# Tuning a minibinder against a Burkholderiaceae helix-turn-helix protein

The target, a helix-turn-helix domain-containing protein from Burkholderiaceae: MDTNVFYRGLGSSVRRAREASRLTQEELAAAIGISRTSLTNMELGRQRVLVDQLAGIASTLKVSIESLIPEVQSSDGPDATDDFASMPAVSQFIRTMQTHDKSST

The starting 89-residue minibinder: SSSSEEEREEILKEAEELLEIQKEAFRNPIEGINEETLRKIKEKINRIVEKMKEHGEDNSEEFKMLMMRILRLYRRIKVLYKLIKENRQ

The binder's second and third helices meet a hydrophobic patch formed by target Phe84, Met87, Val90 and Phe93. The third continues past target Ile65, Glu66 and Ile69 toward Phe6 and the Arg48–Val51 stretch. All structures here are models, so every effect on binding is a prediction.

Each trial mutates the best binder so far, which we call the template.

## Trial 1: V79F, E86W, N87I

In the binder's third helix, Val79 touches target Phe6 and Ile69, Glu86 pairs with target Arg48 and hydrogen-bonds to Tyr7, and Asn87 hydrogen-bonds to the target's Val51 backbone. Carrying these mutations, the binder is predicted to be weaker than the template.

Phe79 and Trp86 reach additional target residues, but the salt bridge and the backbone bond disappear. The extra packing may not repay those polar losses.

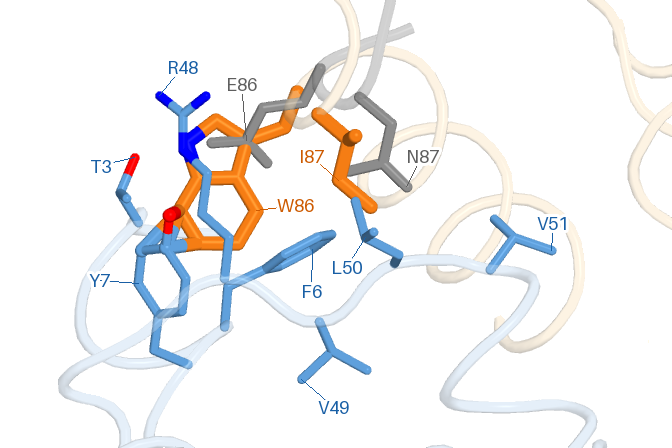
E86W and N87I near target Tyr7, Arg48 and Val51, with old side chains gray, new ones orange and target residues blue. Only one of the repeated predictions is pictured each time, with dashes for its possible hydrogen bonds; some don't hold up in repeat predictions, and the text doesn't count them.

## Trial 2: L83P, I84V

Binder Leu83 rests against target Phe6 and Tyr7, and its neighbor Ile84 against target Val51. With these mutations, predicted affinity drops sharply.

The variant cannot be placed reliably on the target. Proline lacks the amide hydrogen a helix needs, making it the natural suspect, although I84V is not tested separately.

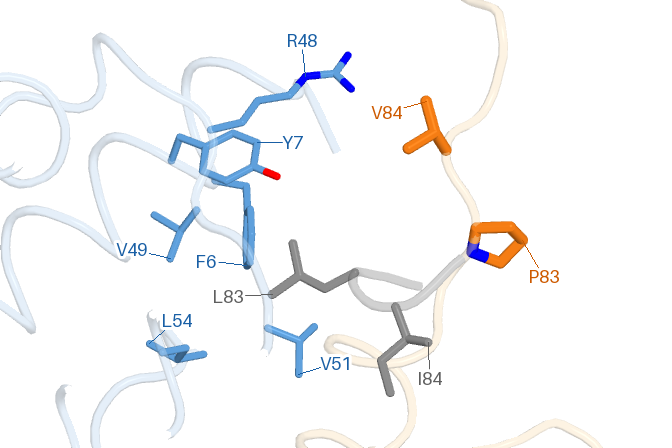
L83P and I84V laid onto the earlier design's pose, near target Phe6, Tyr7 and Val51.

## Trial 3: F26L

Phe26, in the binder's first helix, lies against target Ile65 and Glu66. Of the template and the F26L variant, the better predicted binder is the variant.

Leucine keeps the same partners, so the contacts do not explain the gain, though a smaller side chain may fit more comfortably. F26L enters the template.

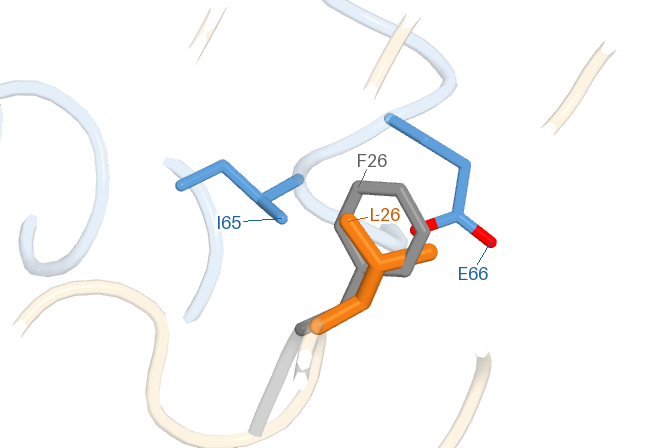
F26L beside target Ile65 and Glu66.

## Trial 4: N46Y, R76L, L80F

Binder Asn46 touches target Met87 and Val90, while Leu80 meets target Ile65 and Ile69. Binder Arg76 bonds to the target's Glu66 backbone and pairs with Glu71. Predicted affinity after these mutations is greatly reduced.

No dependable binding pose emerges. Leucine cannot make arginine's polar interactions, and the new rings may crowd the interface, but we cannot apportion blame.

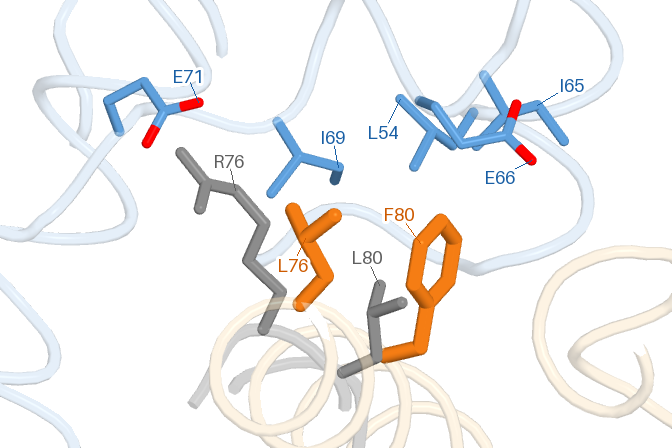
L80F and R76L near target Ile65, Glu66, Ile69 and Glu71.

## Trial 5: V49A

Val49, in the binder's second helix, sits against target Ala89, Val90 and Phe93. Relative to the template, V49A weakens the modeled interaction.

Alanine reaches the same residues but probably fills the hydrophobic space less completely. Binder Lys42 also loses its bond to the target's Asp83 backbone.

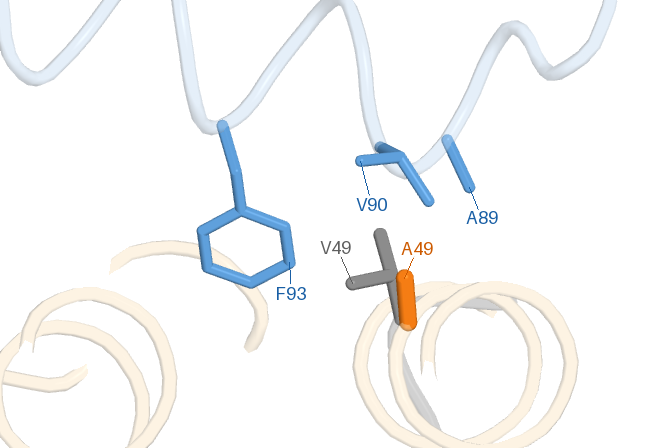
V49A against target Ala89, Val90 and Phe93.

## Trial 6: N59Y, R76K

Binder Asn59 occupies a loop without lasting target contact, while Arg76 engages target Glu66, Ile69 and Glu71. These mutations are expected to leave the binder better able to bind.

Lysine preserves the backbone bond and salt bridge, and Tyr59 finds no consistent partner here. Binder Lys64 and Leu71 gain contacts with target Met97 and Phe93, respectively, suggesting an indirect benefit. Both mutations are kept.

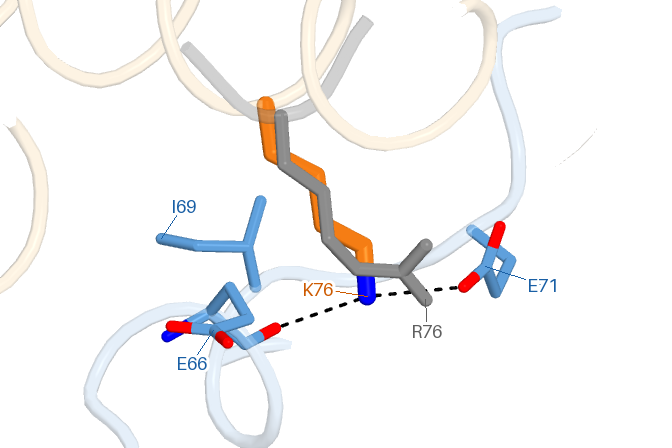
R76K beside target Glu66, Ile69 and Glu71.

## Trial 7: L73I

Binder Leu73, in the third helix, leans on target Glu66. Carrying L73I, the binder is predicted to be about as strong as the template.

Isoleucine does not maintain the contact, which therefore seems to contribute little. The template keeps leucine.

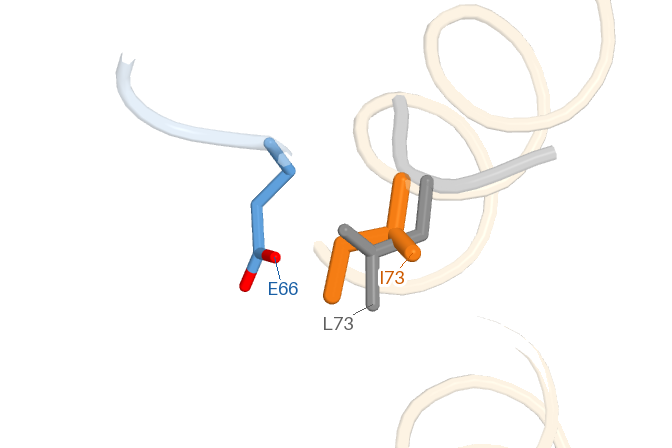
L73I near target Glu66.

## Trial 8: I45M, N46E, N87E

Binder Ile45 touches target Phe84 and Val90, Asn46 touches target Met87 and Val90, and Asn87 bonds to the target's Val51 backbone. With these mutations, affinity is expected to increase.

Met45 turns to target Met87. Glu46 hydrogen-bonds to the backbone of target Ala89 and Val90, near the start of a helix, where exposed amides welcome a carboxylate. Glu87 keeps the Val51 bond and adds packing there. Any of these could help, and all join the template.

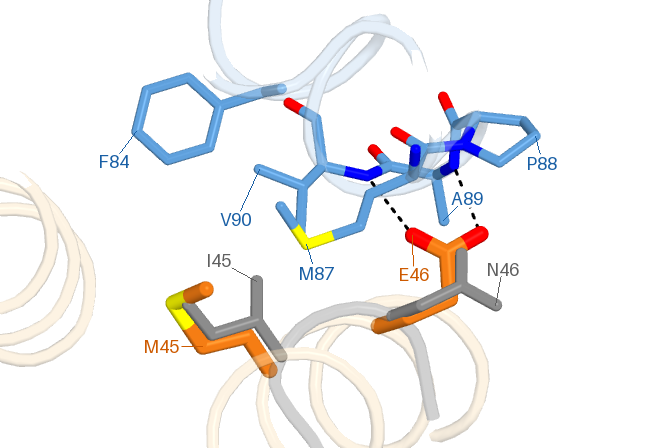
N46E and I45M near target Phe84, Met87, Ala89 and Val90.

## Trial 9: Y74F

Binder Tyr74, in the third helix, nestles against target Phe84 and Met87. Of the template and the Y74F variant, the better predicted binder is the template.

Phenylalanine keeps both partners, but binder Glu46 loses its bond to target Ala89. The cost may come from that rearrangement rather than directly from the missing hydroxyl.

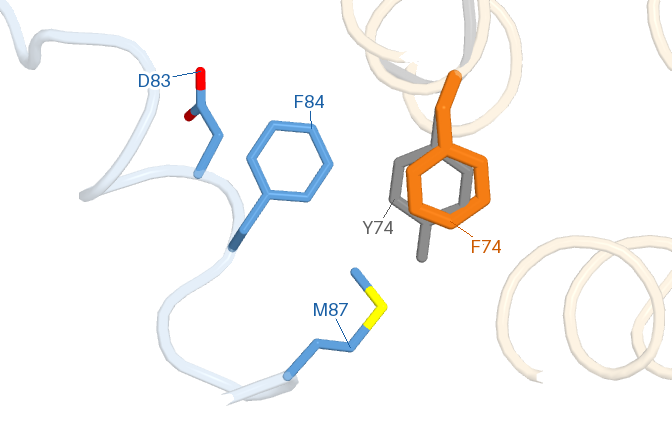
Y74F near target Asp83, Phe84 and Met87.

## Trial 10: K42P, E50G, E87D

In the binder's second helix, Lys42 bonds to target Ser86 and touches Met87, while Glu50 only grazes target Ala89. Binder Glu87 holds target Leu50 and Val51. Predicted affinity after these mutations is essentially unchanged.

Pro42 still touches target Met87, and Asp87 retains the Val51 backbone bond. Those surviving contacts may explain the tolerance, although proline and glycine usually destabilize helices. The template stands.

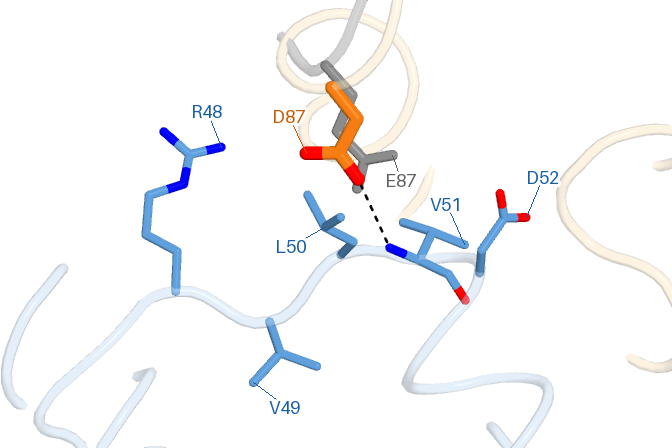
E87D beside target Leu50 and Val51.

## Trial 11: L71A, E87K

Binder Leu71 sits among target Phe84, Val90, Phe93 and Ile94, and Glu87 bonds to the target's Val51 backbone. Relative to the template, these mutations make the modeled interaction much weaker.

Ala71 no longer reaches target Val90 or Phe93, and Lys87 loses the bond, merely brushing target Leu50. Two separate anchors appear damaged, and either could dominate the loss.

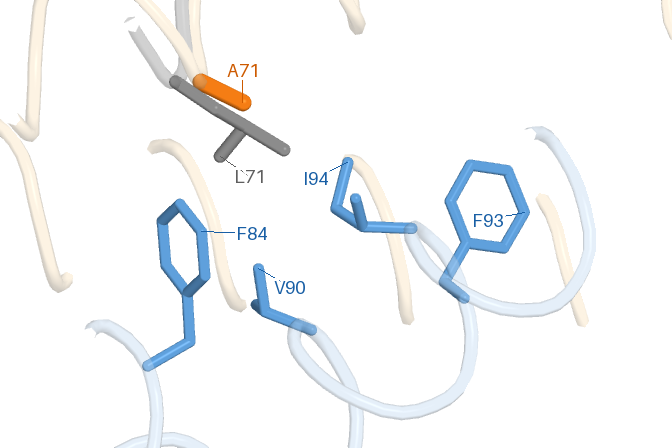
L71A among target Phe84, Val90, Phe93 and Ile94.

## Trial 12: E5K, L26F, V79I

Binder Glu5 has no regular partner, Leu26 touches target Ile65 and Glu66, and Val79 touches target Phe6 and Ile69. The variant is predicted to be less able to bind.

Lys5 stays unengaged, Phe26 keeps the same partners, and Ile79 trades target Ile69 for Val72. Several binder contacts with target Phe93 vanish. Undoing F26L plausibly contributes, given trial 3.

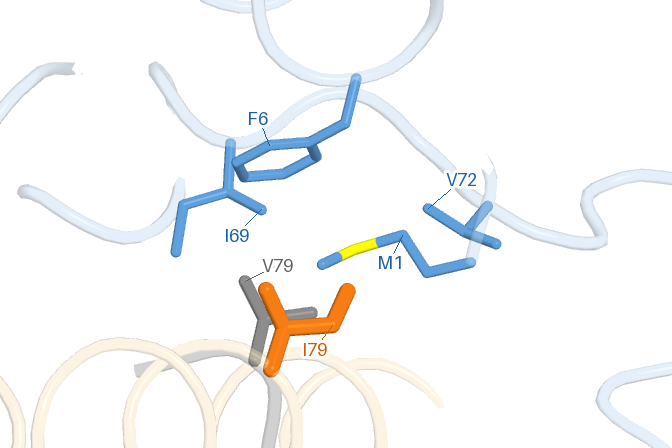
V79I near target Phe6, Ile69 and Val72.

## Trial 13: Y74F, K78M

Binder Tyr74 touches target Phe84 and Met87, and Lys78, one turn along, pairs with target Asp83. Carrying both mutations, the binder is predicted to be stronger than the template.

Phe74 keeps target Phe84, Met78 lies against target Asp83, and binder Lys82 takes over the salt bridge. Y74F alone set this same template back, so K78M makes the difference, perhaps by adding packing while the charge pairing survives. Whether it needs Phe74 is untested. Both are carried forward.

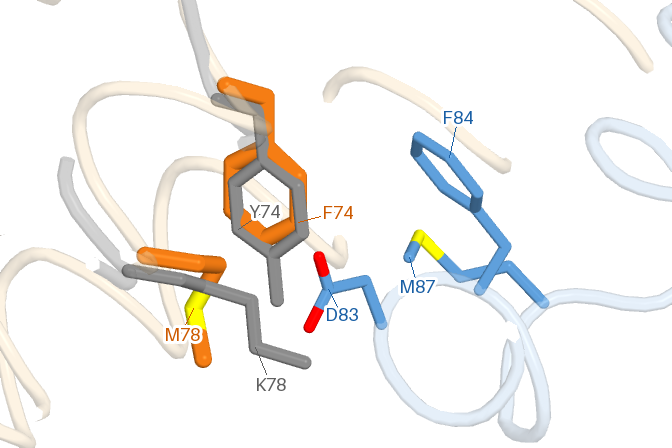
Y74F and K78M near target Asp83, Phe84 and Met87.

## Trial 14: K42Y, E46S

Binder Lys42 touches target Met87, and Glu46 bonds to the backbone of target Ala89 and Val90. With these mutations, affinity is expected to decrease.

Ser46 hardly reaches the target. Tyr42 picks up the Ala89 bond, but binder Met45 loses target Phe84 and Met87. The tyrosine seems an incomplete substitute for the glutamate's grip.

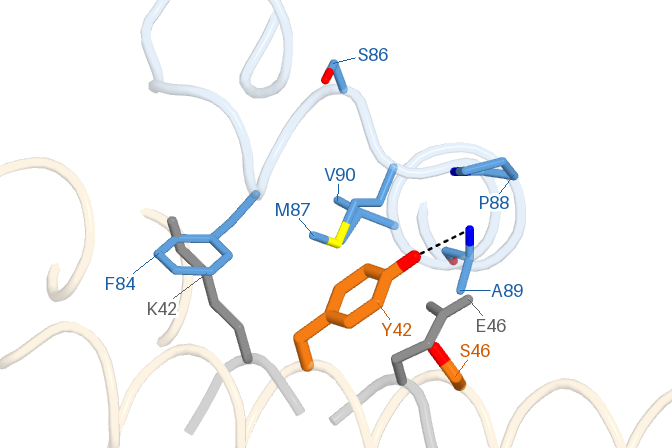
K42Y and E46S near target Met87, Ala89 and Val90.

## Trial 15: K42V

Binder Lys42 again starts against target Met87. Of the template and the K42V variant, the better predicted binder is the template.

Valine keeps that contact, but the pose shifts, and binder Met45 and Glu46 both leave target Met87. The displacement may explain the loss. Since Pro42 was tolerated in trial 10, lysine's charge does not look essential.

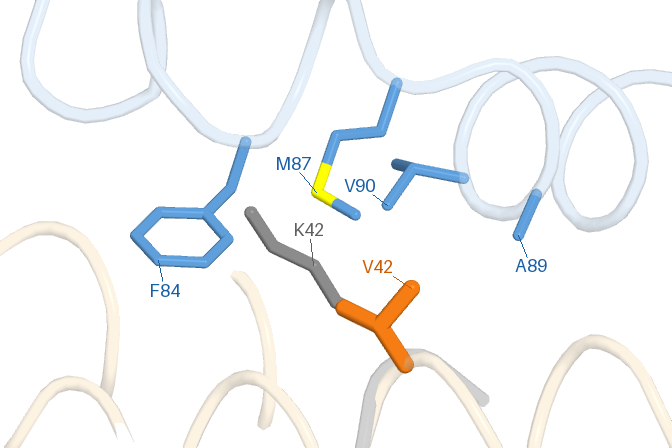
K42V near target Met87, with the old binder laid onto the new pose.

## Trial 16: K42M, K76Y, L83Y

Binder Lys42 touches target Met87, Lys76 bonds to the backbone of target Glu66 and Ile69, and Leu83 meets target Phe6 and Val51. Predicted affinity after these mutations is greatly reduced.

Met42 keeps its partner. Tyr76 gives up the backbone bonds to lie against target Phe6, Leu54 and Ile69, while Tyr83 moves to target Arg48. Lost polar anchoring and disturbed packing probably both matter.

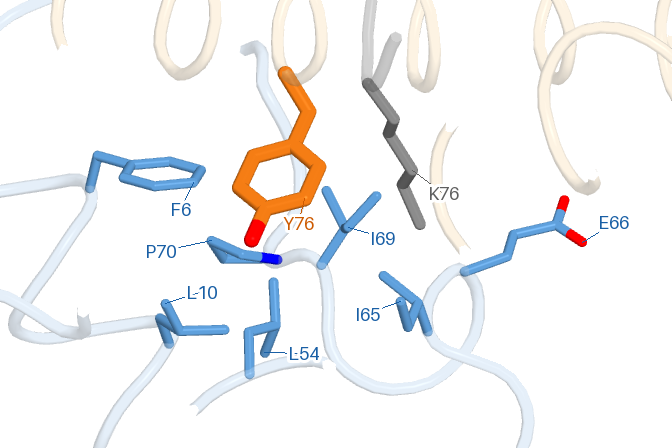
K76Y among target Phe6, Leu54, Glu66 and Ile69.

## The resulting design

The best design comes from trial 13 and carries F26L, I45M, N46E, N59Y, Y74F, R76K, K78M and N87E. It is predicted to bind far better than the start, with a confidently modeled interface.

Its sequence: SSSSEEEREEILKEAEELLEIQKEALRNPIEGINEETLRKIKEKMERIVEKMKEHGEDYSEEFKMLMMRILRLFRKIMVLYKLIKEERQ

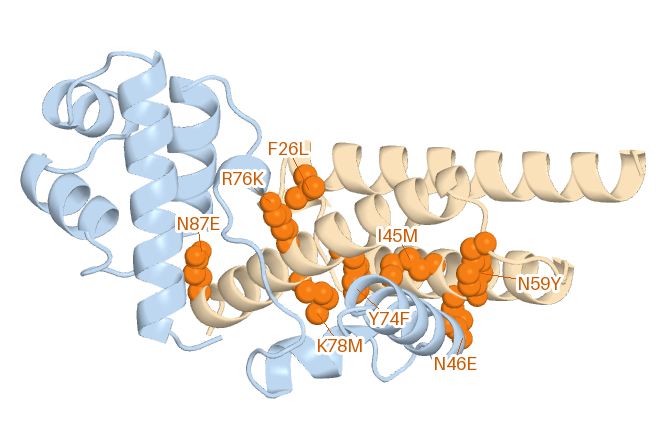
The final complex, with the target pale blue, the binder pale orange and side chains that differ from the start as orange spheres.

## What this target wants

The predictions favor well-fitted hydrophobic side chains. Binder Met45, Val49, Leu71 and Phe74 cover the patch around target Phe84, Val90 and Phe93, with Met78 alongside. Binder Leu26, Val79, Leu80 and Leu83 cover the surface around target Phe6, Val51, Ile65 and Ile69.

They also favor polar anchors, especially to the target's backbone: binder Glu46 at Ala89 and Val90, Lys76 at Glu66 and Ile69, and an acceptor such as Glu87 at Val51. Binder Lys82 and Glu86 add salt bridges to target Asp83 and Arg48.

The models argue against shrinking binder positions 49 or 71 to alanine, replacing polar anchors with hydrophobic groups, or placing valine at 42, proline at 83 or lysine at 87. Most of these warnings come from combined mutations, and position 74 shows how much a substitution's effect can depend on its neighbors.